# Reshaping a Minibinder Against the DnaA C-Terminal Domain: A Worked Example

The target is a DnaA C-terminal domain-containing protein from Pseudomonadota; DnaA starts chromosome replication in bacteria by binding DNA at the origin. Every structure and every binding outcome below is computed; nothing has been measured at the bench.

Target sequence: MKEYIFKQYTENICTHLGIESSDLFVKSREAGVVEARQLLFYLCHDKRQMKFTEIKSYADKVGLVQDVSNIAHAVHSFKAKVDKDPDLLHIIQKLNKIEH

The site combines helical residues (Phe52, Thr53, Val68, Ser69, Asn70, Ala72, His73 and His76) with the loop residues Arg29, Lys51 and Asp67. It therefore offers a greasy patch, several polar groups and a positive charge at Lys51.

The binder is an 82-residue minibinder whose first two helices face this site.

Starting binder sequence: QELSLEEILALALGFFSIGGEIFERNPSEEAEELYERIKELINELIELVDDADDDDEEVREEAMELLKQIYAVLIELIRANQ

The two are predicted to dock like this:
């Protein structure tokens, strides 16, 4: 169930941005790609109560291997952006719609 | 008032963010070692609290010790960057 949700968030984010899922999984320092990965991890943790270690296991399976500390930091950083920018709430609501 | 496990982790991630900014400003070999030590302590804290119940006093004490260690290493990183 949780892994399906991780994949659905990946697809929703990629559709919203007009990119391929492989673009998210390449370790890129481009600001748009970094922010998209932060958003993916944030949705998983904040909206679906996935543990950081669970998110890491799903990310590992798609080749996005990183320390759990980096995942936790990404969620923490994105949550701070959401607190400052109510327009992000609108985007989050749109992306959080998942077909069962 | 006691800090929850989530509050402890949030503080630790704040220290991690500060450490990252300091390291990026002046990336030396010493700064890199100190920043890597913070990262390792963050990993330990996440592993400790991810599976724990919030009312587990032993886990809370261990989490507080990790937070103190993270802070101590951050202070070393700040001093190394002066």
């Amino acid at each position: 169930m949780k892994e399906y949700i991780f994949k659905q968030y990946t697809e929703n984010i990629c559709t919203h941005l007009g990119i391929e899922s492989s673009d998210l999984f390449v370790k890129s320092r481009e600001a748009g790609v970094v922010e998209a990965r932060q958003l993916l991890f944030y949705l998983c943790h904040d909206k679906r109560q996935m543990k950081f270690t669970e998110i890491k296991s799903y990310a590992d399976k798609v080749g996005l291997v990183q320390d759990v500390s980096n995942i936790a930091h990404a969620v923490h950083s994105f949550k701070a952006k959401v607190d400052k920018d109510p327009d992000l709430l609108h985007i989050i609501q749109k992306l959080n719609k998942i077909e069962h | 008032q006691e800090l929850s496990l989530e509050e402890i982790l949030a503080l630790a991630l704040g220290f991690f963010s500060i450490g990252g900014e300091i390291f990026e400003r002046n990336p030396s070999e010493e700064a890199e070692e100190l920043y890597e030590r913070i990262k390792e302590l963050i990993n330990e804290l996440i592993e400790l609290v991810d599976d724990a119940d919030d009312d587990d006093e032993e886990v809370r004490e261990e989490a507080m010790e990790l937070l103190k260690q993270i802070y101590a290493v951050l202070i070393e990183l700040i001093r190394a960057n002066q």

In the starting model, helix 1 of the binder sets Leu9 against target Phe52, Leu13 against Ala72 and His76, and Phe16 against Ser69 and His73, while Ser17 hydrogen-bonds to His73. On helix 2, Ile42 meets Ser69, Ile46 meets Phe52 and Val68, Asn43 hydrogen-bonds to Ser69, Asp50 bonds to Lys51 and Thr53, and Asp51 forms a salt bridge with Lys51. Each variant below is compared with the template, the best design so far.

Variant 1. The substitutions are L9I, A10R and F16L, all on binder helix 1. In the template, Leu9 packs against target Phe52, Ala10 lightly touches His76, and Phe16 covers Ser69 and His73. Under L9I, A10R and F16L, the predicted affinity of this binder does not move appreciably, and the template stays as it was. Ile9 and Arg10 make only slight contact with Phe52 and His76, while Leu16 keeps His73 but loses Ser69. Leu is still apolar, which may be why the exchange at position 16 is tolerated here.

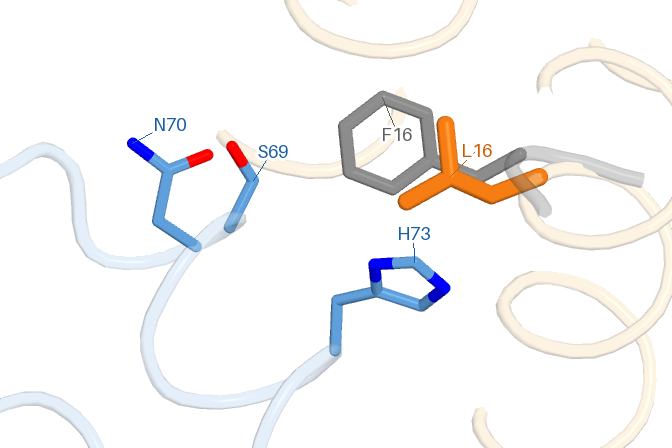
Close-up of F16L, with the old side chain in gray, the new one in orange and target residues Ser69, Asn70 and His73 in blue. Here and below, any dashes link polar atoms that lie close in one sampled model; only those that persist from model to model count as bonds in the text.

Variant 2. The substitutions are K39R, N43Q and I46W, on binder helix 2. Lys39 lies lightly against target Asp67 and Ser69, Asn43 hydrogen-bonds to the side chain and backbone of Ser69, and Ile46 packs against Phe52 and Val68. When the three are introduced into the template, modelled binding is greatly weakened, so the template is kept. The model gives no dependable placement for the new side chains. Trp is much larger than Ile, and its bulk may not fit between Phe52 and Val68.

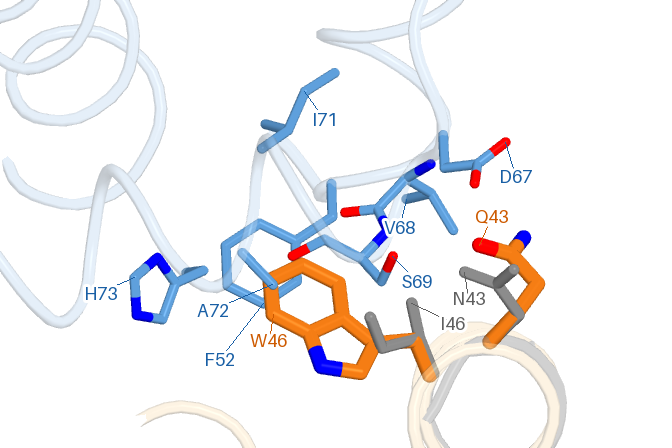
Close-up of I46W and N43Q, laid onto the earlier design's pose, near target residues Phe52, Val68, Ser69 and Ala72.

Variant 3. The substitutions are A10P on helix 1 and D50A near the end of helix 2. Ala10 brushes target His76; Asp50 packs on Lys51, bonds to it through its own backbone, and hydrogen-bonds to Thr53 through its side chain. With A10P and D50A applied, binding to the target is presumably reduced, and the template is unchanged. The new contacts cannot be read reliably. Ala has neither the charge nor the hydrogen-bonding groups of Asp, a likely loss beside Lys51, although Pro10 may share the blame.

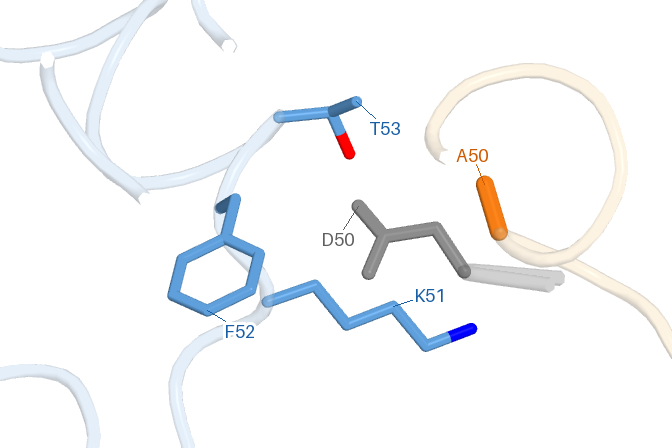
Close-up of D50A beside target residues Lys51, Phe52 and Thr53.

Variant 4. The substitutions are K39L and D50E, both on helix 2. Lys39 rests lightly on target Asp67 and Ser69, and Asp50 holds Lys51 and Thr53 as before. In the model, K39L and D50E render the binder less sticky toward the target, and the template carries on unaltered. No trustworthy contacts emerge for either new residue. Because Glu keeps the negative charge of Asp, loss of charge at position 50 cannot be the explanation; the contacts do not settle which substitution is responsible.

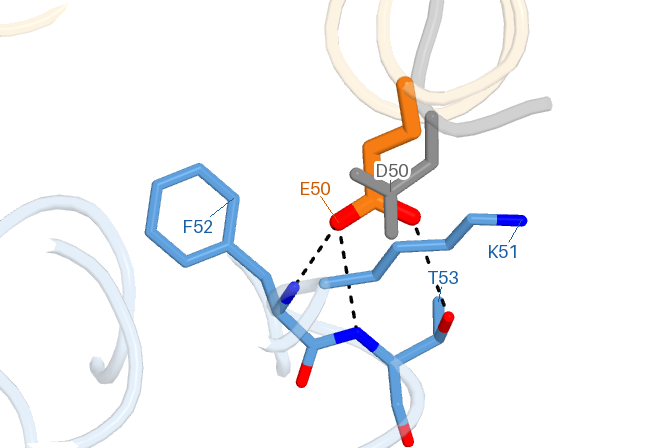
Close-up of D50E beside target residues Lys51, Phe52 and Thr53.

Variant 5. The substitutions are L13E, K39R and N43Y. Leu13 packs against target Ala72 and His76, Lys39 lightly touches Asp67 and Ser69, and Asn43 hydrogen-bonds to Ser69. Under L13E, K39R and N43Y, the predicted affinity of this binder moves sharply downward, and the template is retained. The new side chains have no settled positions. Glu13 puts a charge where an apolar side chain had met Ala72, a plausible cost, but the three effects cannot be separated.

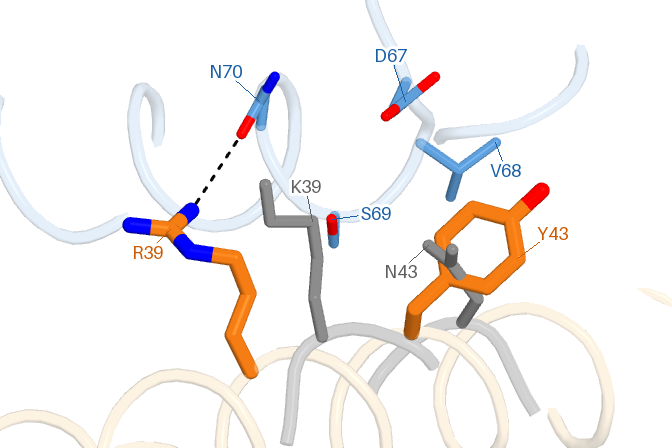
Close-up of N43Y and K39R near target residues Asp67, Val68, Ser69 and Asn70.

Variant 6. The substitutions are L9E, L13I and D50N. Leu9 packs against target Phe52, Leu13 against Ala72 and His76, and Asp50 engages Lys51 and Thr53. When L9E, L13I and D50N are introduced into the template, binding is predicted to be weakened, and the template stands. The replacement contacts remain unresolved. Asn is polar but uncharged, so it may serve less well than Asp beside the positive Lys51; Glu9, a charge near Phe52, is another candidate.

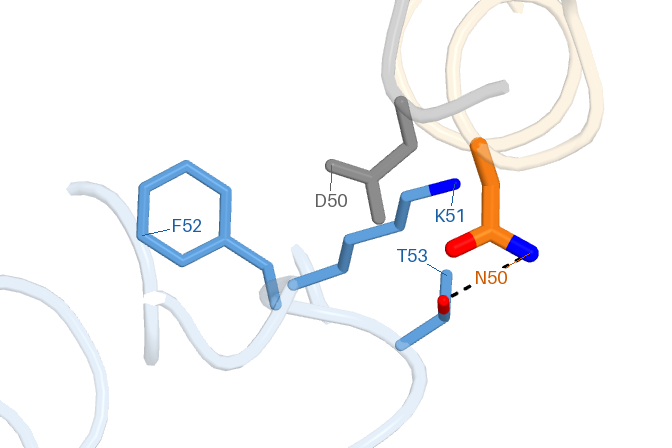
Close-up of D50N beside target residues Lys51, Phe52 and Thr53.

Variant 7. The substitutions are A10S on helix 1 and D50E on helix 2. Ala10 lightly touches target His76, and Asp50 contacts Lys51 and Thr53. With A10S and D50E applied, binding to the target is presumably enhanced, and this variant becomes the new template. Ser10 still only grazes His76. Glu50 packs on Lys51 and Phe52, and its side chain hydrogen-bonds to the backbone of Phe52 and to Thr53; meanwhile Leu9 loosens from Phe52 and Asn43 loses its bond to the Ser69 side chain. The longer acid may reach more of the target while keeping its charge, but D50E came with a decline in Variant 4, so its partners matter.

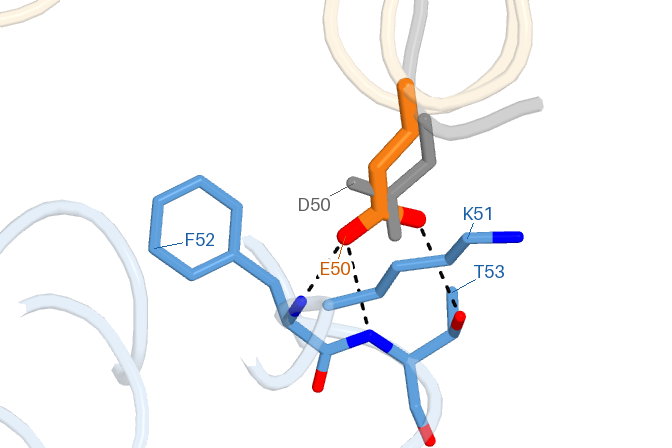
Close-up of D50E beside target residues Lys51, Phe52 and Thr53.

Variant 8. The substitutions are L13F, I42E and D51L. Leu13 packs against target Ala72 and His76, Ile42 against Ser69, and Asp51 forms a salt bridge with Lys51. In the model, L13F, I42E and D51L render the binder far less sticky toward the target, and the template is kept. None of the new contacts is well defined. Leu51 cannot pair with the charge of Lys51, which may contribute, as may the changes at the two apolar positions.

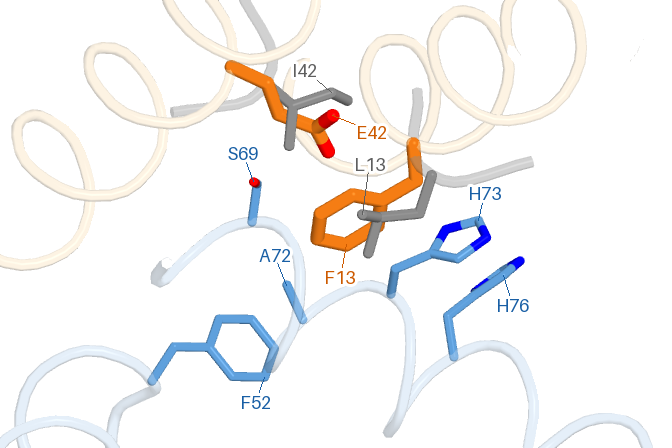
Close-up of L13F and I42E near target residues Phe52, Ser69, Ala72, His73 and His76.

Variant 9. The substitutions are F16M, S17F and E50R. Phe16 packs against target Ser69 and His73, Ser17 lightly touches His73, and Glu50 holds Lys51, Phe52 and Thr53. Under F16M, S17F and E50R, the predicted affinity of this binder moves steeply downward, and the template does not change. The new side chains lack a reliable placement. Arg50 brings a positive charge toward the positive Lys51, so repulsion is a reasonable suspect.

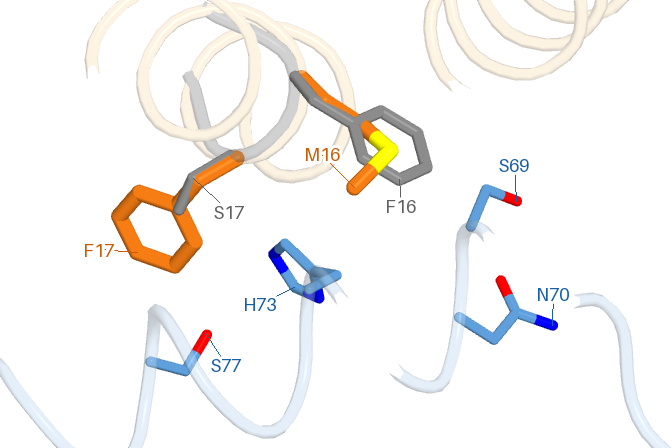
Close-up of S17F and F16M, laid onto the earlier design's pose, near target residues Ser69, Asn70, His73 and Ser77.

Variant 10. The substitutions are K39I, I46V and E50R, all on helix 2. Lys39 lies lightly on target Asp67 and Ser69, Ile46 packs against Phe52 and Val68, and Glu50 engages Lys51, Phe52 and Thr53. When K39I, I46V and E50R are introduced into the template, computed binding is severely weakened, and the template remains. Contacts for the replacements are uncertain. Like charges at Arg50 and Lys51 may again be unfavorable, though Val46 also offers less apolar surface than Ile.

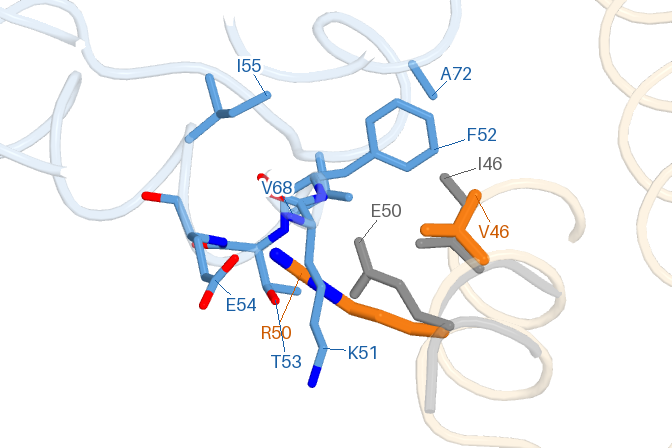
Close-up of E50R and I46V, laid onto the earlier design's pose, near target residues Lys51, Phe52, Thr53 and Val68.

Variant 11. The substitutions are L9I, S17G and N43Y. Leu9 and Ser17 lightly touch target Phe52 and His73, while the side chain of Asn43 hydrogen-bonds to Asp67 and to the backbone of Ser69. With L9I, S17G and N43Y applied, binding to the target is presumably much reduced, and the template is retained. No new contact is clearly established. Tyr is far bulkier than Asn and may crowd the space near Ser69.

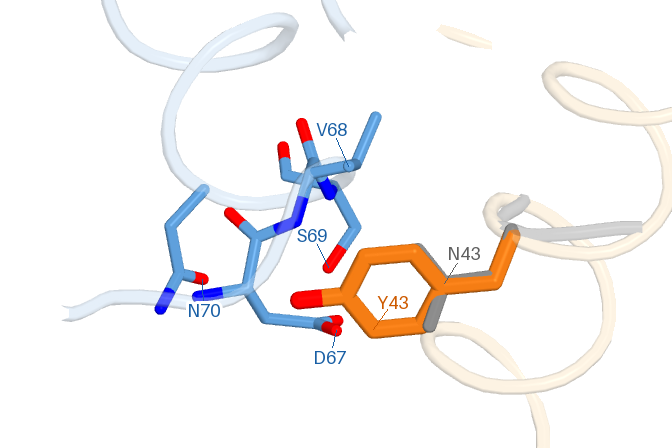
Close-up of N43Y, laid onto the earlier design's pose, near target residues Asp67, Val68, Ser69 and Asn70.

Variant 12. The substitutions are G14D and I22T on helix 1, and N81A on helix 3. Gly14 slightly touches target His76; Ile22 and Asn81 have no steady target contact. In the model, G14D, I22T and N81A render the binder stickier toward the target, and all three enter the template. Asp14 now hydrogen-bonds to His76, while Thr22 and Ala81 remain without steady contact. Asp supplies a polar side chain that Gly lacks, a likely contribution, though the other two may also help.

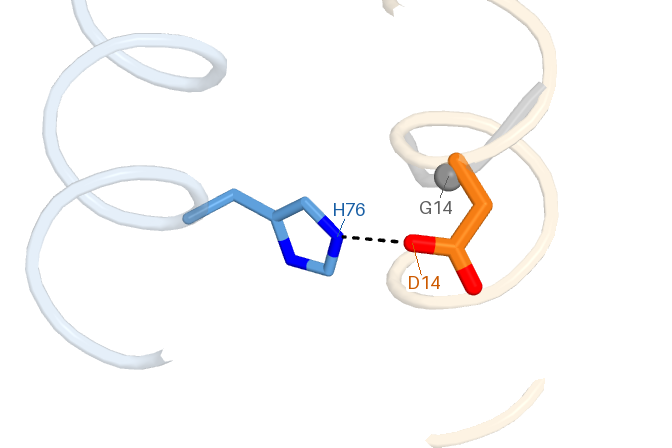
Close-up of G14D beside target residue His76.

Variant 13. The substitutions are F15D on helix 1 and A52N in the loop after helix 2. Neither Phe15 nor Ala52 steadily contacts the target. Under F15D and A52N, the predicted affinity of this binder does not move appreciably, and the template stays the same. The new residues also lack steady contact. Elsewhere, Glu50 gains a backbone hydrogen bond to Lys51 and Asp51 loses its salt bridge with that residue. The result fits two positions that lie away from the target.

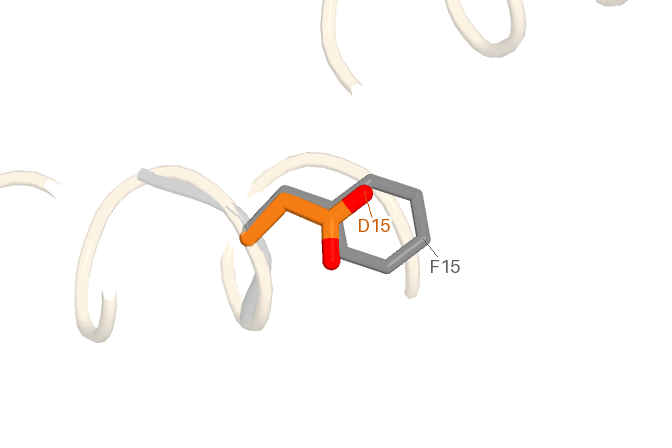
Close-up of F15D, with no target residue close enough to be drawn.

Variant 14. The substitutions are L9P, F16H and I46M. Leu9 lightly touches target Phe52, Phe16 packs against Ser69 and His73, and Ile46 against Phe52 and Val68. When L9P, F16H and I46M are introduced into the template, modelled binding is badly weakened, and the template is kept. The new contacts are not dependable. Pro is poorly suited to the interior of a helix, so Pro9 may disturb helix 1, but the other two changes could also matter.

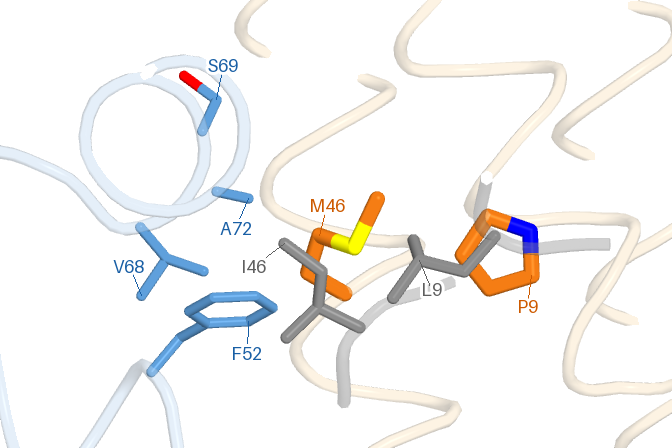
Close-up of I46M and L9P near target residues Phe52, Val68, Ser69 and Ala72.

Variant 15. The substitutions are E33R, K39M and N43A, on helix 2. Glu33 has no steady target contact, Lys39 lightly touches target Ser69 and Asn70, and the Asn43 side chain hydrogen-bonds to Asp67 and the Ser69 backbone. With E33R, K39M and N43A applied, binding to the target is presumably enhanced, and all three join the template. Met39 packs on Asp67, and the backbones of Met39 and Ala43 hydrogen-bond to Ser69; Ile46 gains Ala72, and Arg33 stays clear of the target. The added packing may outweigh the lost side-chain bonds, but no single substitution is isolated.

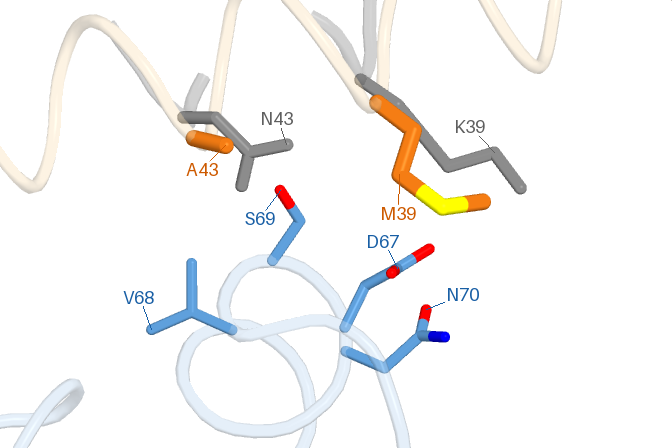
Close-up of N43A and K39M near target residues Asp67, Val68, Ser69 and Asn70.

Variant 16. The substitutions are S17G on helix 1 and V59A on helix 3. Ser17 hydrogen-bonds to target His73, and Val59 has no steady target contact. In the model, S17G and V59A render the binder stickier toward the target, and both are carried into the template. Yet Gly17 only skims His73, Ala59 remains without steady contact, Glu50 loses its bond to the Thr53 backbone, and Asp51 loses its salt bridge with Lys51. The listed contacts do not explain this gain.

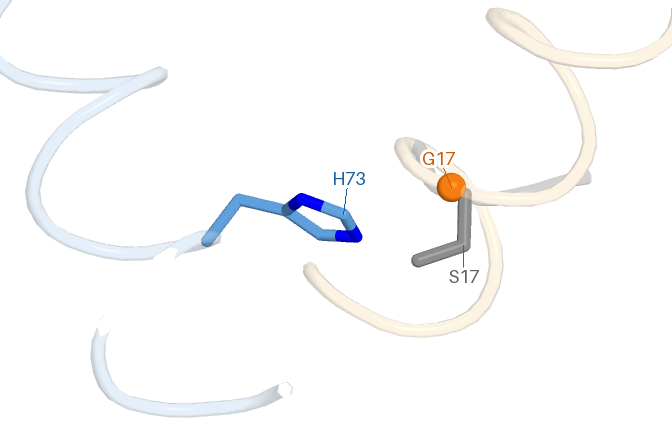
Close-up of S17G beside target residue His73.

The design from Variant 16 is the overall best, and its predicted binding is far better than that of the starting binder. It carries A10S, G14D, S17G, I22T, E33R, K39M, N43A, D50E, V59A and N81A.

Final binder sequence: QELSLEEILSLALDFFGIGGETFERNPSEEAERLYERIMELIAELIELVEDADDDDEEAREEAMELLKQIYAVLIELIRAAQ

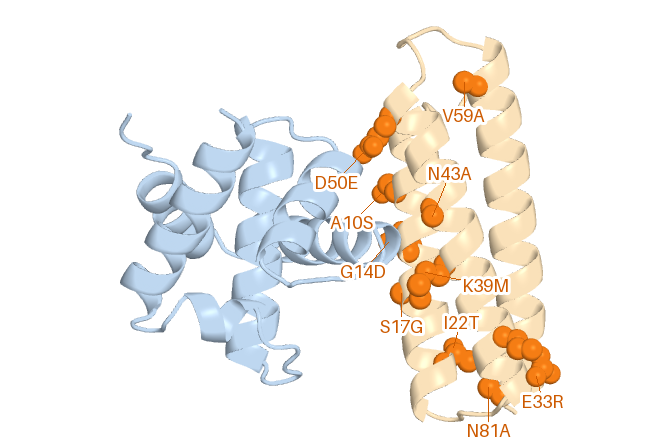
The whole final complex, with the target in pale blue, the binder in pale orange and the side chains that differ from the start as orange spheres.

What the predictions favor is an apolar core flanked by well-placed polar groups. In the final model, binder Leu13 packs on target Ala72, His73 and His76, Phe16 on Ser69 and His73, Ile42 on Ser69, and Ile46 on Phe52, Val68 and Ala72. Keeping these residues is the cautious choice: every change at 13, 42 or 46 accompanies a decline, though always with other substitutions. Position 16 tolerates Leu in one combination, while Met and His appear only in much weaker ones.

Near Lys51, position 50 favors an acid. Ala, Asn and Arg there all accompany losses, and Glu appears in both a loss and a gain, so context counts. The salt bridge from Asp51 seems less essential, since it disappears in the final model. At the other end of the site, Asp14 bonds to His76, and Glu24 forms a salt bridge with Arg29.

Beside Asp67 and Ser69, the pair Met39 and Ala43 is favored together; Arg, Leu or Ile at 39, and Gln or Tyr at 43, occur only in weaker combinations. Gly17 appears in one loss and one gain, so it supports no firm rule. The predictions advise against positive charge at position 50, and they give reason for caution with bulk at 43 and 46, charge at 13 and 42, and proline within helix 1.